A phenylalanine on the target's first helix stood out in the binding site, surrounded by hydrophobic side chains of the binder. The target was an adenine-specific, site-specific DNA-methyltransferase from the Terrabacteria group, possibly a single domain of it, and the binder was a 75-residue miniprotein. All structures and binding outcomes described here were computed, not measured.

Target sequence: MTSETFKNSLNSLNPSINASIKLDDNLSPKPFVKWVGGKTQLLNQIKEFVPKKFNNYFEPFVGGGALFFSLTPKKAIINDTNEELISAYKCFLDDYKYNKLVDKLKEHESKHSKEYYYLIRNLDRFPDFDKMKDFERAARLIYLNKSCYNGLYRVNKSGFYNTPIGDKKNIKTFDPINFSMLKKYFSKAKIKIRNLDFSSCVKKAKKDDFVYFDPPYDIYPGQNNFIDYNSKKFNKEEQIRLRDVALELTKKGVKVMLSNHNTEFINEIYKDFNIHIIKAKRLINSNKNKRGEVEEVIITNY

Starting binder: MRVVLNLNMVLSKEQIIQLGELALKYFYGEEASYVRIERADKFDFFKFISKRNKNFRLYVDEDGGKQELMIVQVN

The two are predicted to dock like this:
Amino acid sequence: MTSETFKNSLNSLNPSINASIKLDDNLSPKPFVKWVGGKTQLLNQIKEFVPKKFNNYFEPFVGGGALFFSLTPKKAIINDTNEELISAYKCFLDDYKYNKLVDKLKEHESKHSKEYYYLIRNLDRFPDFDKMKDFERAARLIYLNKSCYNGLYRVNKSGFYNTPIGDKKNIKTFDPINFSMLKKYFSKAKIKIRNLDFSSCVKKAKKDDFVYFDPPYDIYPGQNNFIDYNSKKFNKEEQIRLRDVALELTKKGVKVMLSNHNTEFINEIYKDFNIHIIKAKRLINSNKNKRGEVEEVIITNY
Amino acid sequence: MRVVLNLNMVLSKEQIIQLGELALKYFYGEEASYVRIERADKFDFFKFISKRNKNFRLYVDEDGGKQELMIVQVN
């Protein structure tokens, strides 16, 4: 309606111009990486369970930060065991690192090719990778995330990134408006960014704090065991250990919310919690025979 | 509010300014004038200021003979 009248005016300016128009009413920071278990489709359902009031916010498995950025808490601790992901978050806390990150992303964009993608991907196979500067590792992560197949962070048994190149010839690694909003948010809010075990992340949580755990999900019965190495490391013993931490936080008066698959195992270990079933459809599957609805749970102690 | 215009072609600086003034009038209801290209947070943008003293940024991203124009109000 409004866009059609604008297109007529645009055509008067230059008849050769065709434009598509997108309006976005709310400017808040958004995830800068695509991460496994993306919550965009479920975000509205998940937000219904967020407490009305809380003091500090904790997200020990922050990943892409869908809920974190949706809430934009004034005080938070965000955490992940992935060093490169954490290096990327930290670049928004510091003007020098931010400037270096953007410069490096522009460099990767300008050099992007099939050969360049695999050159950058293979950097983690060399011993000097651990000595790379944090903004260089962050830029690599974002570049691979935006140029790889399906935007998935995936590693082999040796811990080496192994997602093949995607189909795009020209790569956009950043949204300048979102990056500006991220920088502004991190400069105003009291955000601590940690690279710890999830239990260490929440050690100082206390009464009226809110903790959201979005761990690697439990495996459905009969699911193929050929999953990425990181998902396999968070086995059922780790799921139980997480439950034990949730119980400990409950005793402290901390508000706890968790996400997971709706499996028999998860229902059993969380039977003393409030379990809410929500539904998500998995549409990103190259094998159509494995496409189907996947039930998730939201687990709360409140 | 963010306005995103995906264009089938690459526009000149003068065309981007004209388009920006048109889009600000149409989508924001603002009579605005181009001021200059500025840089913030490592990104260049076309700065516009309206008669009501509102500030707008127009970012340009160019890809394969096409452009994406992104407009945001900053105050």
């Amino acid at each position: 309606m409004t866009s059609e009248t604008f297109k007529n005016s645009l055509n008067s300016l230059n008849p050769s111009i065709n434009a598509s128009i997108k309006l976005d009413d709310n400017l808040s920071p958004k995830p800068f990486v695509k991460w496994v278990g993306g919550k965009t489709q479920l975000l509205n359902q998940i937000k219904e369970f967020v407490p009305k009031k809380f003091n500090n916010y904790f997200e020990p498995f922050v990943g892409g930060g869908a809920l974190f950025f949706s809430l934009t808490p004034k005080k938070a601790i965000i955490n992940d065991t992935n060093e490169e992901l954490i290096s990327a978050y930290k670049c928004f806390l510091d003007d020098y690192k931010y400037n270096k990150l953007v410069d490096k992303l522009k460099e990767h964009e300008s050099k992007h090719s099939k050969e360049y993608y695999y050159l950058i991907r293979n950097l983690d196979r060399f011993p000097d990778f651990d000595k790379m500067k944090d903004f260089e590792r962050a830029a690599r992560l974002i570049y691979l995330n935006k140029s790889c197949y399906n935007g998935l962070y995936r590693v082999n048994k040796s811990g080496f990134y192994n997602t093949p190149i995607g189909d795009k010839k020209n790569i956009k690694t950043f949204d300048p408006i979102n990056f500006s909003m991220l920088k502004k948010y991190f400069s105003k809010a009291k955000i601590k960014i940690r690279n710890l075990d999830f239990s260490s992340c929440v050690k100082k949580a206390k009464k009226d704090d809110f903790v959201y755990f979005d761990p690697p999900y439990d495996i459905y019965p009969g699911q193929n065991n050929f999953i990425d190495y990181n998902s396999k490391k968070f086995n059922k013993e780790e799921q139980i250990r997480l439950r034990d931490v949730a119980l400990e936080l409950t005793k402290k008066g901390v508000k706890v919310m968790l996400s997971n698959h709706n499996t028999e195992f998860i229902n059993e270990i969380y039977k003393d919690f409030n379990i809410h079933i929500i539904k998500a459809k998995r549409l990103i599957n190259s094998n159509k025979n494995k496409r189907g609805e996947v039930e998730e749970v939201i687990i709360t102690n409140y | 509010m963010r306005v995103v215009l995906n264009l089938n072609m690459v526009l000149s600086k003068e065309q981007i300014i004209q388009l920006g003034e048109l889009a600000l009038k149409y989508f924001y209801g603002e009579e605005a004038s181009y001021v200059r290209i500025e840089r913030a947070d490592k990104f260049d943008f076309f700065k516009f200021i309206s008669k009501r003293n509102k500030n707008f940024r127009l970012y340009v991203d160019e890809d394969g003979g096409k452009q994406e124009l992104m407009i945001v109000q900053v105050n």

The binder's first helix covered that phenylalanine, target Phe6, while its first strand paired with the target strand running from Ala19 to Asp24. Its later strands met a second patch around target Pro176 and Ile177. Each step edited the working design, meaning the best binder so far, and was compared with it.

## Step 1: position 2

The edit put asparagine in place of Arg2, which formed a salt bridge with target Asp175, lay against Ile177 and paired its backbone with Asp24. The takeaway for this edit was that predicted binding deteriorated. No reliable pose emerged, perhaps because a short, neutral side chain could not replace the salt bridge.

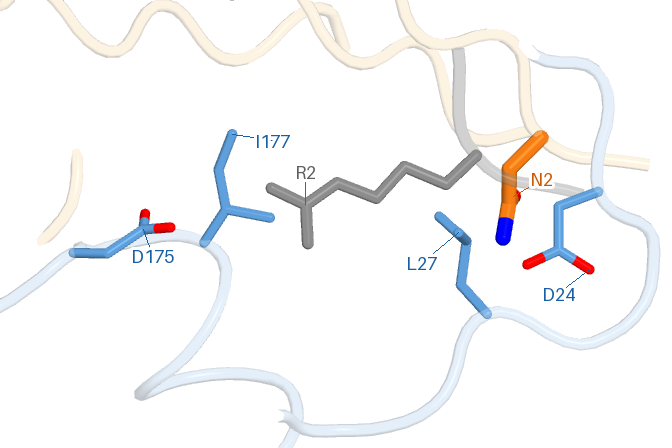
Asparagine (orange) in place of Arg2 (gray), with target Asp24, Asp175 and Ile177 (blue). Throughout, dashed lines are the polar contacts of just the one model drawn; the text follows the consensus of the predictions, so the two can differ.

## Step 2: position 3

Lysine went in place of Val3, which rested on target Leu23. The edit weakened predicted binding and left the binder's placement uncertain. A charged group probably suited this hydrophobic contact poorly.

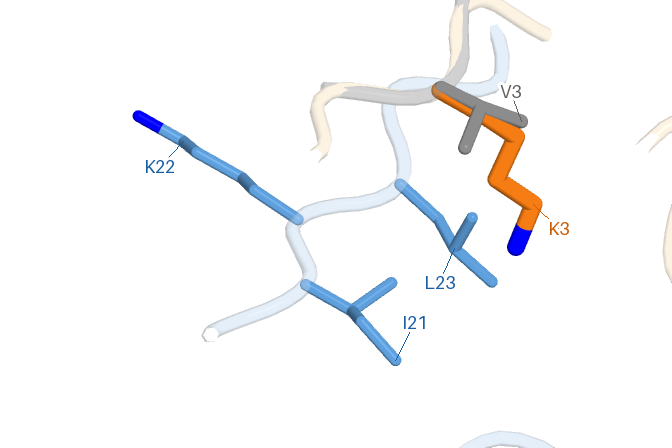
Lysine in place of Val3, overlaid on the earlier pose beside target Ile21, Lys22 and Leu23.

## Step 3: positions 2, 6 and 8

This step combined tryptophan in place of Arg2, glutamine in place of Asn6 and alanine in place of Asn8. On the target, Arg2 bridged to Asp175, Asn6 paired with the Ser20 backbone, and Asn8 hydrogen-bonded to the backbone of Ser16 and Asn18. Against the working design, the variant was predicted to bind more weakly. It had no dependable pose. Lost polar contacts may have mattered, but no single edit could be blamed.

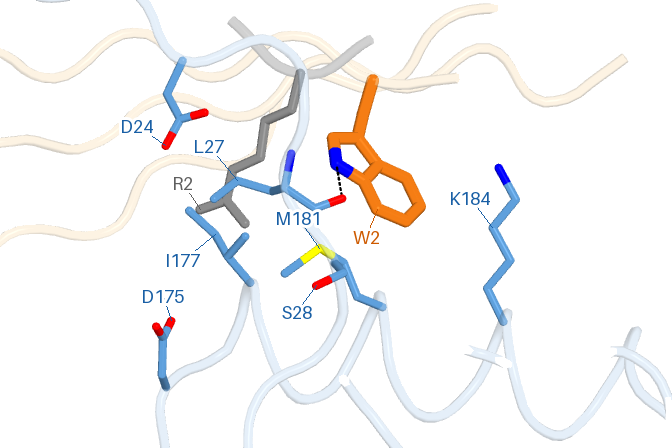
Tryptophan in place of Arg2, near target Asp24, Asp175 and Ile177.

## Step 4: position 63

The edit put lysine in place of Asp63, which touched and hydrogen-bonded to target Asn170. The upshot was that predicted binding improved greatly, and this became the working design. Lysine stayed against Asn170, formed a salt bridge with target Glu109 and hydrogen-bonded to the Ile171 backbone. Removing a negative charge near Glu109 may have counted as much as adding a positive one.

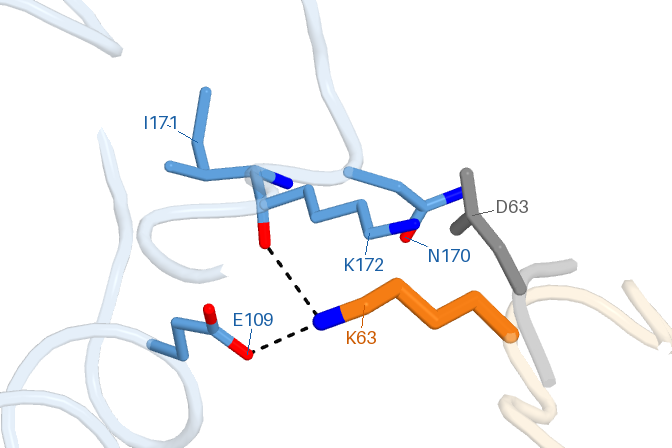
Lysine in place of Asp63, with target Glu109, Asn170 and Ile171.

## Step 5: positions 4, 43 and 63

Alanine went in place of Val4, glycine in place of Phe43 and tyrosine in place of Lys63. Val4 paired with the backbone of target Lys22, Lys63 bridged to target Glu109, and Phe43 sat among target Val102, Lys106, Phe174, Pro176 and Phe179. The edits sharply weakened predicted binding, leaving no trustworthy pose. Emptying the pocket around binder Phe43 was a plausible cause, though it was not tested alone.

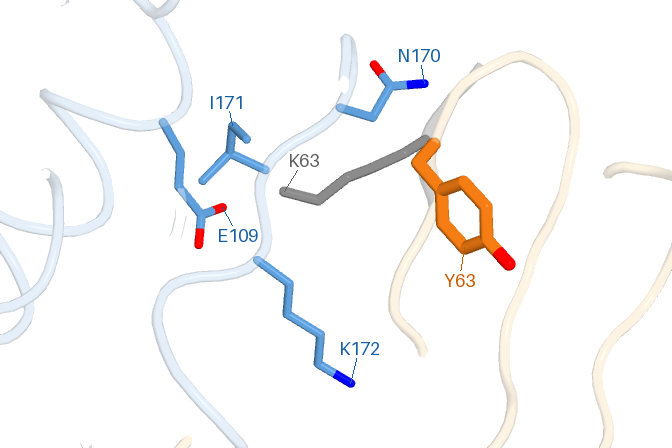
Tyrosine in place of Lys63, overlaid on the earlier pose near target Glu109 and Asn170.

## Step 6: positions 5, 6 and 61

The variant carried valine in place of Leu5, glycine in place of Asn6 and tyrosine in place of Asp61. Leu5 touched target Phe6 and Ile21, Asn6 paired with target Ser20, and Asp61 now only grazed target Lys172. Compared with the working design, it was predicted to bind more tightly, and all three edits were kept.

Val5 and Gly6 preserved the earlier contacts. Tyr61 lay against target Glu109, Lys172 and Phe174 and hydrogen-bonded to Glu109 and the Ile171 backbone, while binder Lys63 lost its salt bridge. Replacing another acid near Glu109 may have helped, but its share could not be separated.

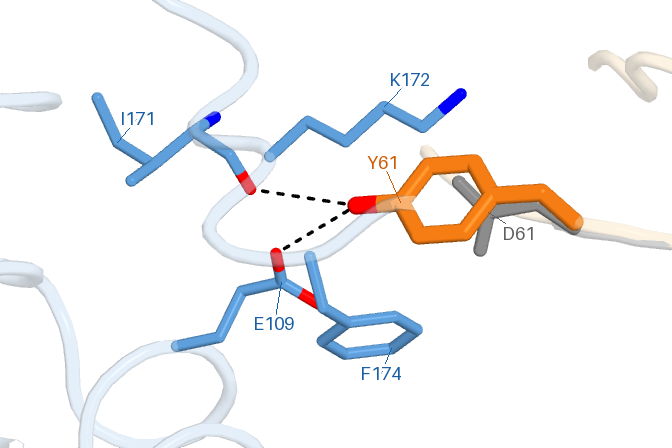
Tyrosine in place of Asp61, with target Glu109, Ile171, Lys172 and Phe174.

## Step 7: position 72

Tryptophan went in place of Val72, which rested on target Ile177. The takeaway here was that modelled binding deteriorated. Tryptophan still touched Ile177, but binder Tyr59 no longer did, suggesting that the bulky ring disturbed neighbouring packing.

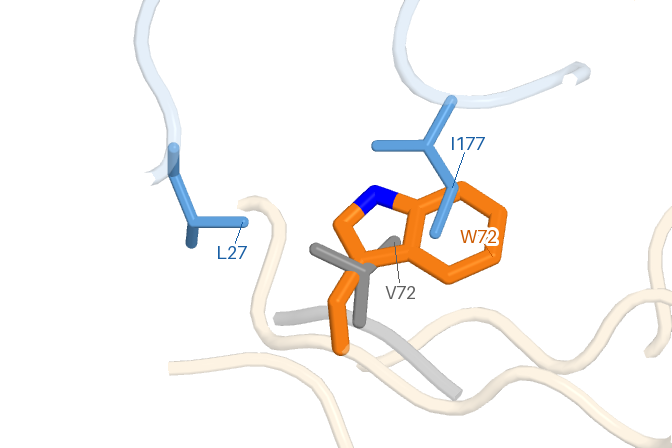
Tryptophan in place of Val72, beside target Leu27 and Ile177.

## Step 8: positions 26, 27 and 43

This step put threonine in place of Tyr26, glycine in place of Phe27 and tryptophan in place of Phe43. Tyr26 and Phe27 covered target Phe6, and Phe43 occupied the pocket by target Phe174. Together the edits greatly weakened predicted binding, and the binder could not be placed with confidence. Uncovering Phe6, overfilling the pocket, or both could have been responsible.

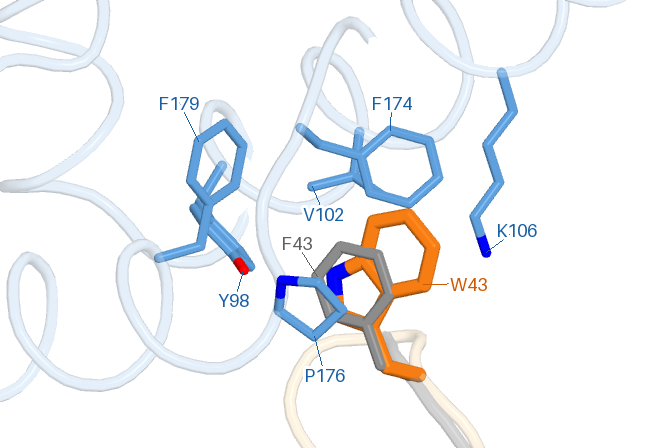
Tryptophan in place of Phe43, overlaid on the earlier pose among target Val102, Phe174 and Phe179.

## Step 9: position 72

Isoleucine went in place of Val72, the neighbour of target Ile177. Variant and working design were predicted to bind about equally, so valine stayed. Isoleucine kept the same contact, as might be expected of a similarly branched hydrophobic residue just one carbon larger.

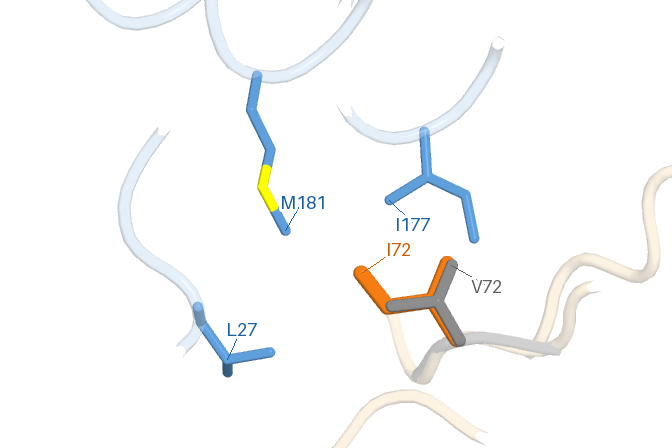
Isoleucine in place of Val72, with target Leu27, Ile177 and Met181.

## Step 10: position 72

The edit put glutamate in place of Val72, again facing target Ile177. The upshot was that predicted binding deteriorated severely. Glutamate scarcely reached Ile177, probably because a carboxylate is costly to strip of water against a nonpolar surface.

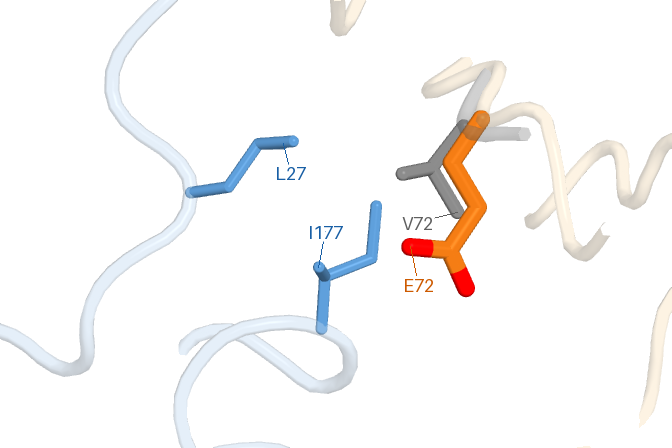
Glutamate in place of Val72, beside target Leu27 and Ile177.

## Step 11: position 59

Leucine went in place of Tyr59, which spanned target Pro176 and Ile177. The edit weakened computed binding by a wide margin. Leucine retained only Pro176, while binder Phe43 lost contact with target Lys106 and binder Tyr61 with target Phe174. The tyrosine ring apparently both covered this patch and supported its neighbours.

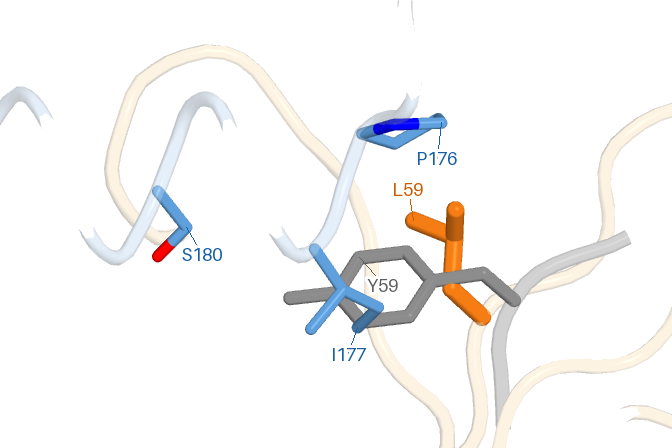
Leucine in place of Tyr59, with target Pro176, Ile177 and Ser180.

## Step 12: positions 8, 23 and 42

The variant carried proline in place of Asn8, tryptophan in place of Ala23 and proline in place of Lys42. Asn8 bonded to target Ser16 and Asn18, Ala23 touched target Phe6, and Lys42 bridged to target Asp103. Beside the working design, it was predicted to bind far more weakly. No convincing pose was found. The prolines may have distorted their loops, or tryptophan may have crowded Phe6.

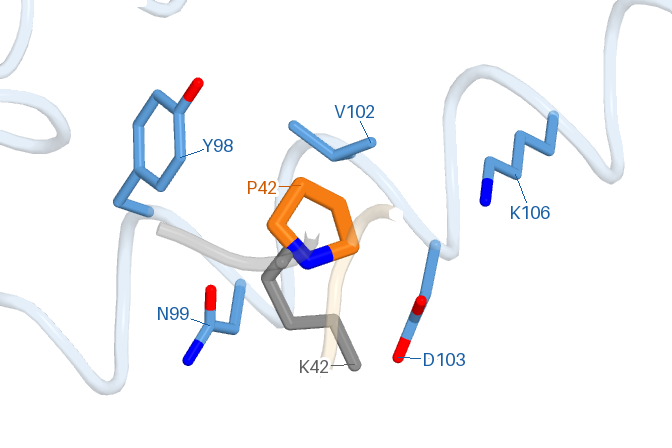
Proline in place of Lys42, near target Asn99, Val102, Asp103 and Lys106.

## Step 13: position 63

Arginine went in place of Lys63, which by then lay against target Asn170. The takeaway was that predicted binding held steady, and lysine remained. Arginine kept that contact and restored the salt bridge to target Glu109, suggesting that the bridge added little in this setting.

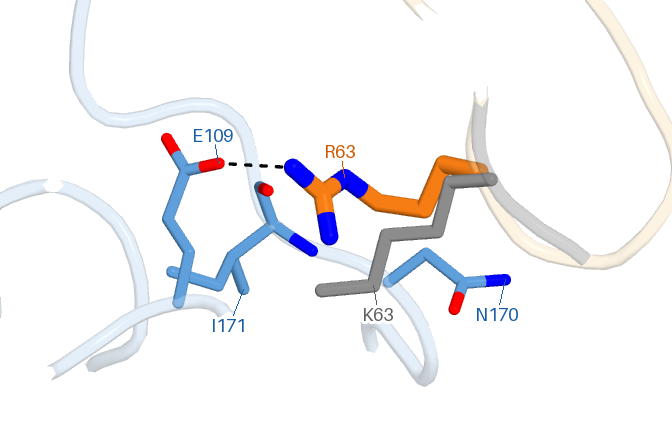
Arginine in place of Lys63, with target Glu109, Asn170 and Ile171.

## Step 14: position 4

The edit put aspartate in place of Val4, whose backbone paired with target Lys22. It improved predicted binding and was carried forward. Aspartate made the same backbone bond, so the contacts did not explain the gain. Attraction to the positive Lys22 was possible, although no salt bridge appeared.

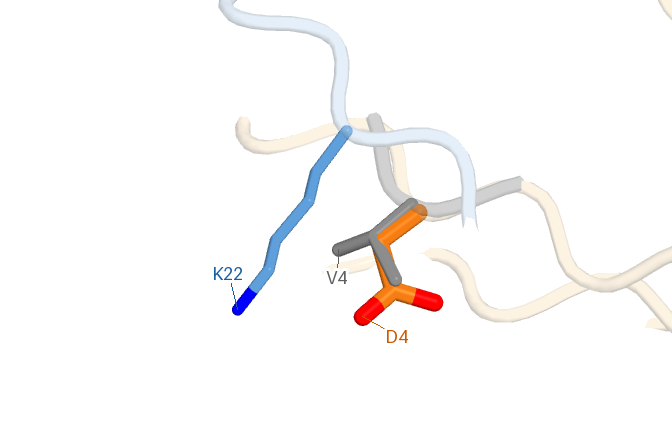
Aspartate in place of Val4, opposite target Lys22.

## Step 15: position 61

Glutamine went in place of Tyr61, which contacted target Glu109, Ile171, Lys172 and Phe174. Set against the working design, the variant was expected to bind about as well, and tyrosine stayed. Glutamine hydrogen-bonded to target Lys172 and the Phe174 backbone and touched Pro176, while binder Lys63 regained its bridge to Glu109. One polar network seemed able to substitute for another.

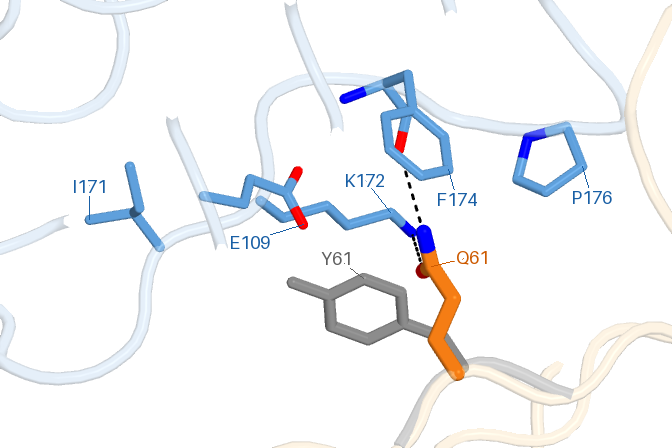
Glutamine in place of Tyr61, with target Glu109, Lys172, Phe174 and Pro176.

## Step 16: positions 19, 26 and 68

This step combined arginine in place of Leu19, isoleucine in place of Tyr26 and glutamine in place of Glu68. Leu19 touched target Phe6 and Leu10, Tyr26 met target Thr5, Phe6 and Ser9, and Glu68 bridged to target Lys172. The upshot was that predicted binding deteriorated steeply, with no reliable pose. A charge beside Phe6, a missing ring and a lost salt bridge were all possible causes.

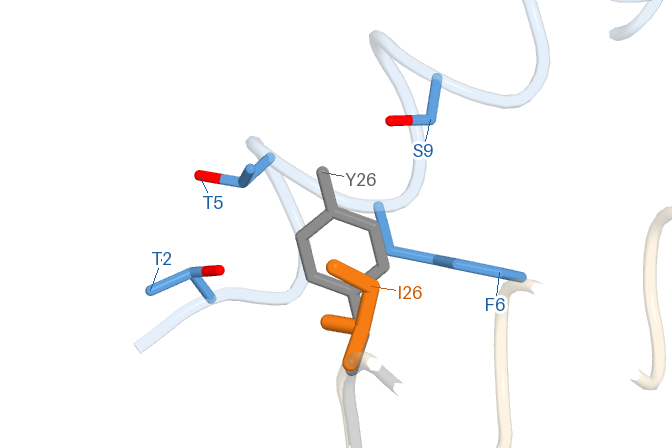
Isoleucine in place of Tyr26, overlaid on the earlier pose near target Thr5, Phe6 and Ser9.

## Step 17: positions 1, 11 and 71

Phenylalanine went in place of both Met1 and Leu11, and lysine in place of Ile71. Leu11 rested on target Ile17, whereas Met1 only brushed target Asp24, Asp25 and Leu27, and Ile71 grazed target Ile177. The edits greatly weakened modelled binding. The binder took a different pose, with Phe11 against target Tyr118, Leu119 and Asn122, Lys71 just reaching target Phe126, and Phe1 lacking a steady partner. The shift could not be traced to one edit.

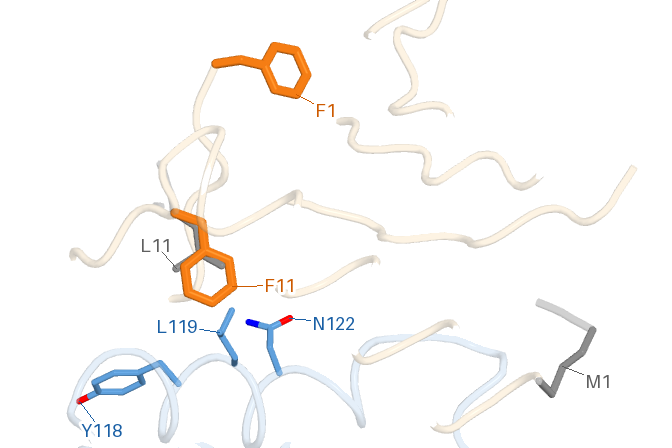
Phenylalanine in place of Leu11 and Met1, with the old binder overlaid on the new pose near target Tyr118, Leu119 and Asn122.

## The resulting design

The best design was that of step 14, predicted to bind far better than the start and with a confidently modelled interface. It carried Asp4, Val5, Gly6, Tyr61 and Lys63.

Final binder: MRVDVGLNMVLSKEQIIQLGELALKYFYGEEASYVRIERADKFDFFKFISKRNKNFRLYVYEKGGKQELMIVQVN

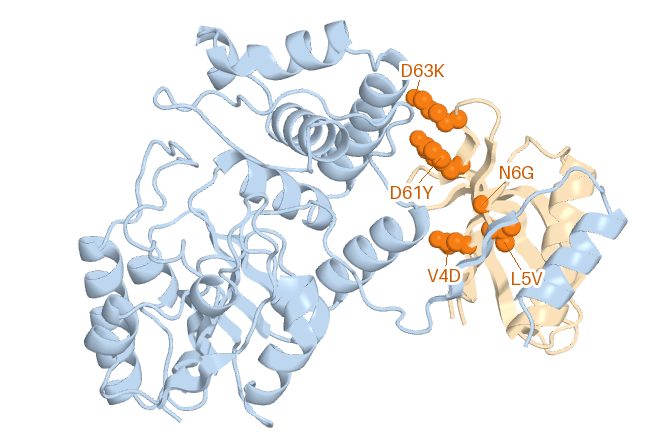
The final complex, with the target pale blue, the binder pale orange and the side chains that differ from the start as orange spheres.

The predictions favored a binder that paired its first strand with the target's and covered both hydrophobic patches. Along that strand, they preferred arginine at position 2, valine at 3 and aspartate at 4. Binder Leu19, Ala23, Tyr26 and Phe27 enclosed target Phe6, and binder Phe43 filled the pocket by target Phe174, although these were edited only in combinations. Over target Pro176 and Ile177, the preferred binder residues were an aromatic tyrosine at 59 and a compact, branched valine or isoleucine at 72.

Near target Glu109, the predictions favored lysine or arginine at binder position 63 and a neutral hydrogen-bonding residue, tyrosine or glutamine, at 61. They weighed against an acid at 63, charged side chains on the hydrophobic contacts at 3 and 72, excess bulk at 72, and stripping aromatic rings from either patch.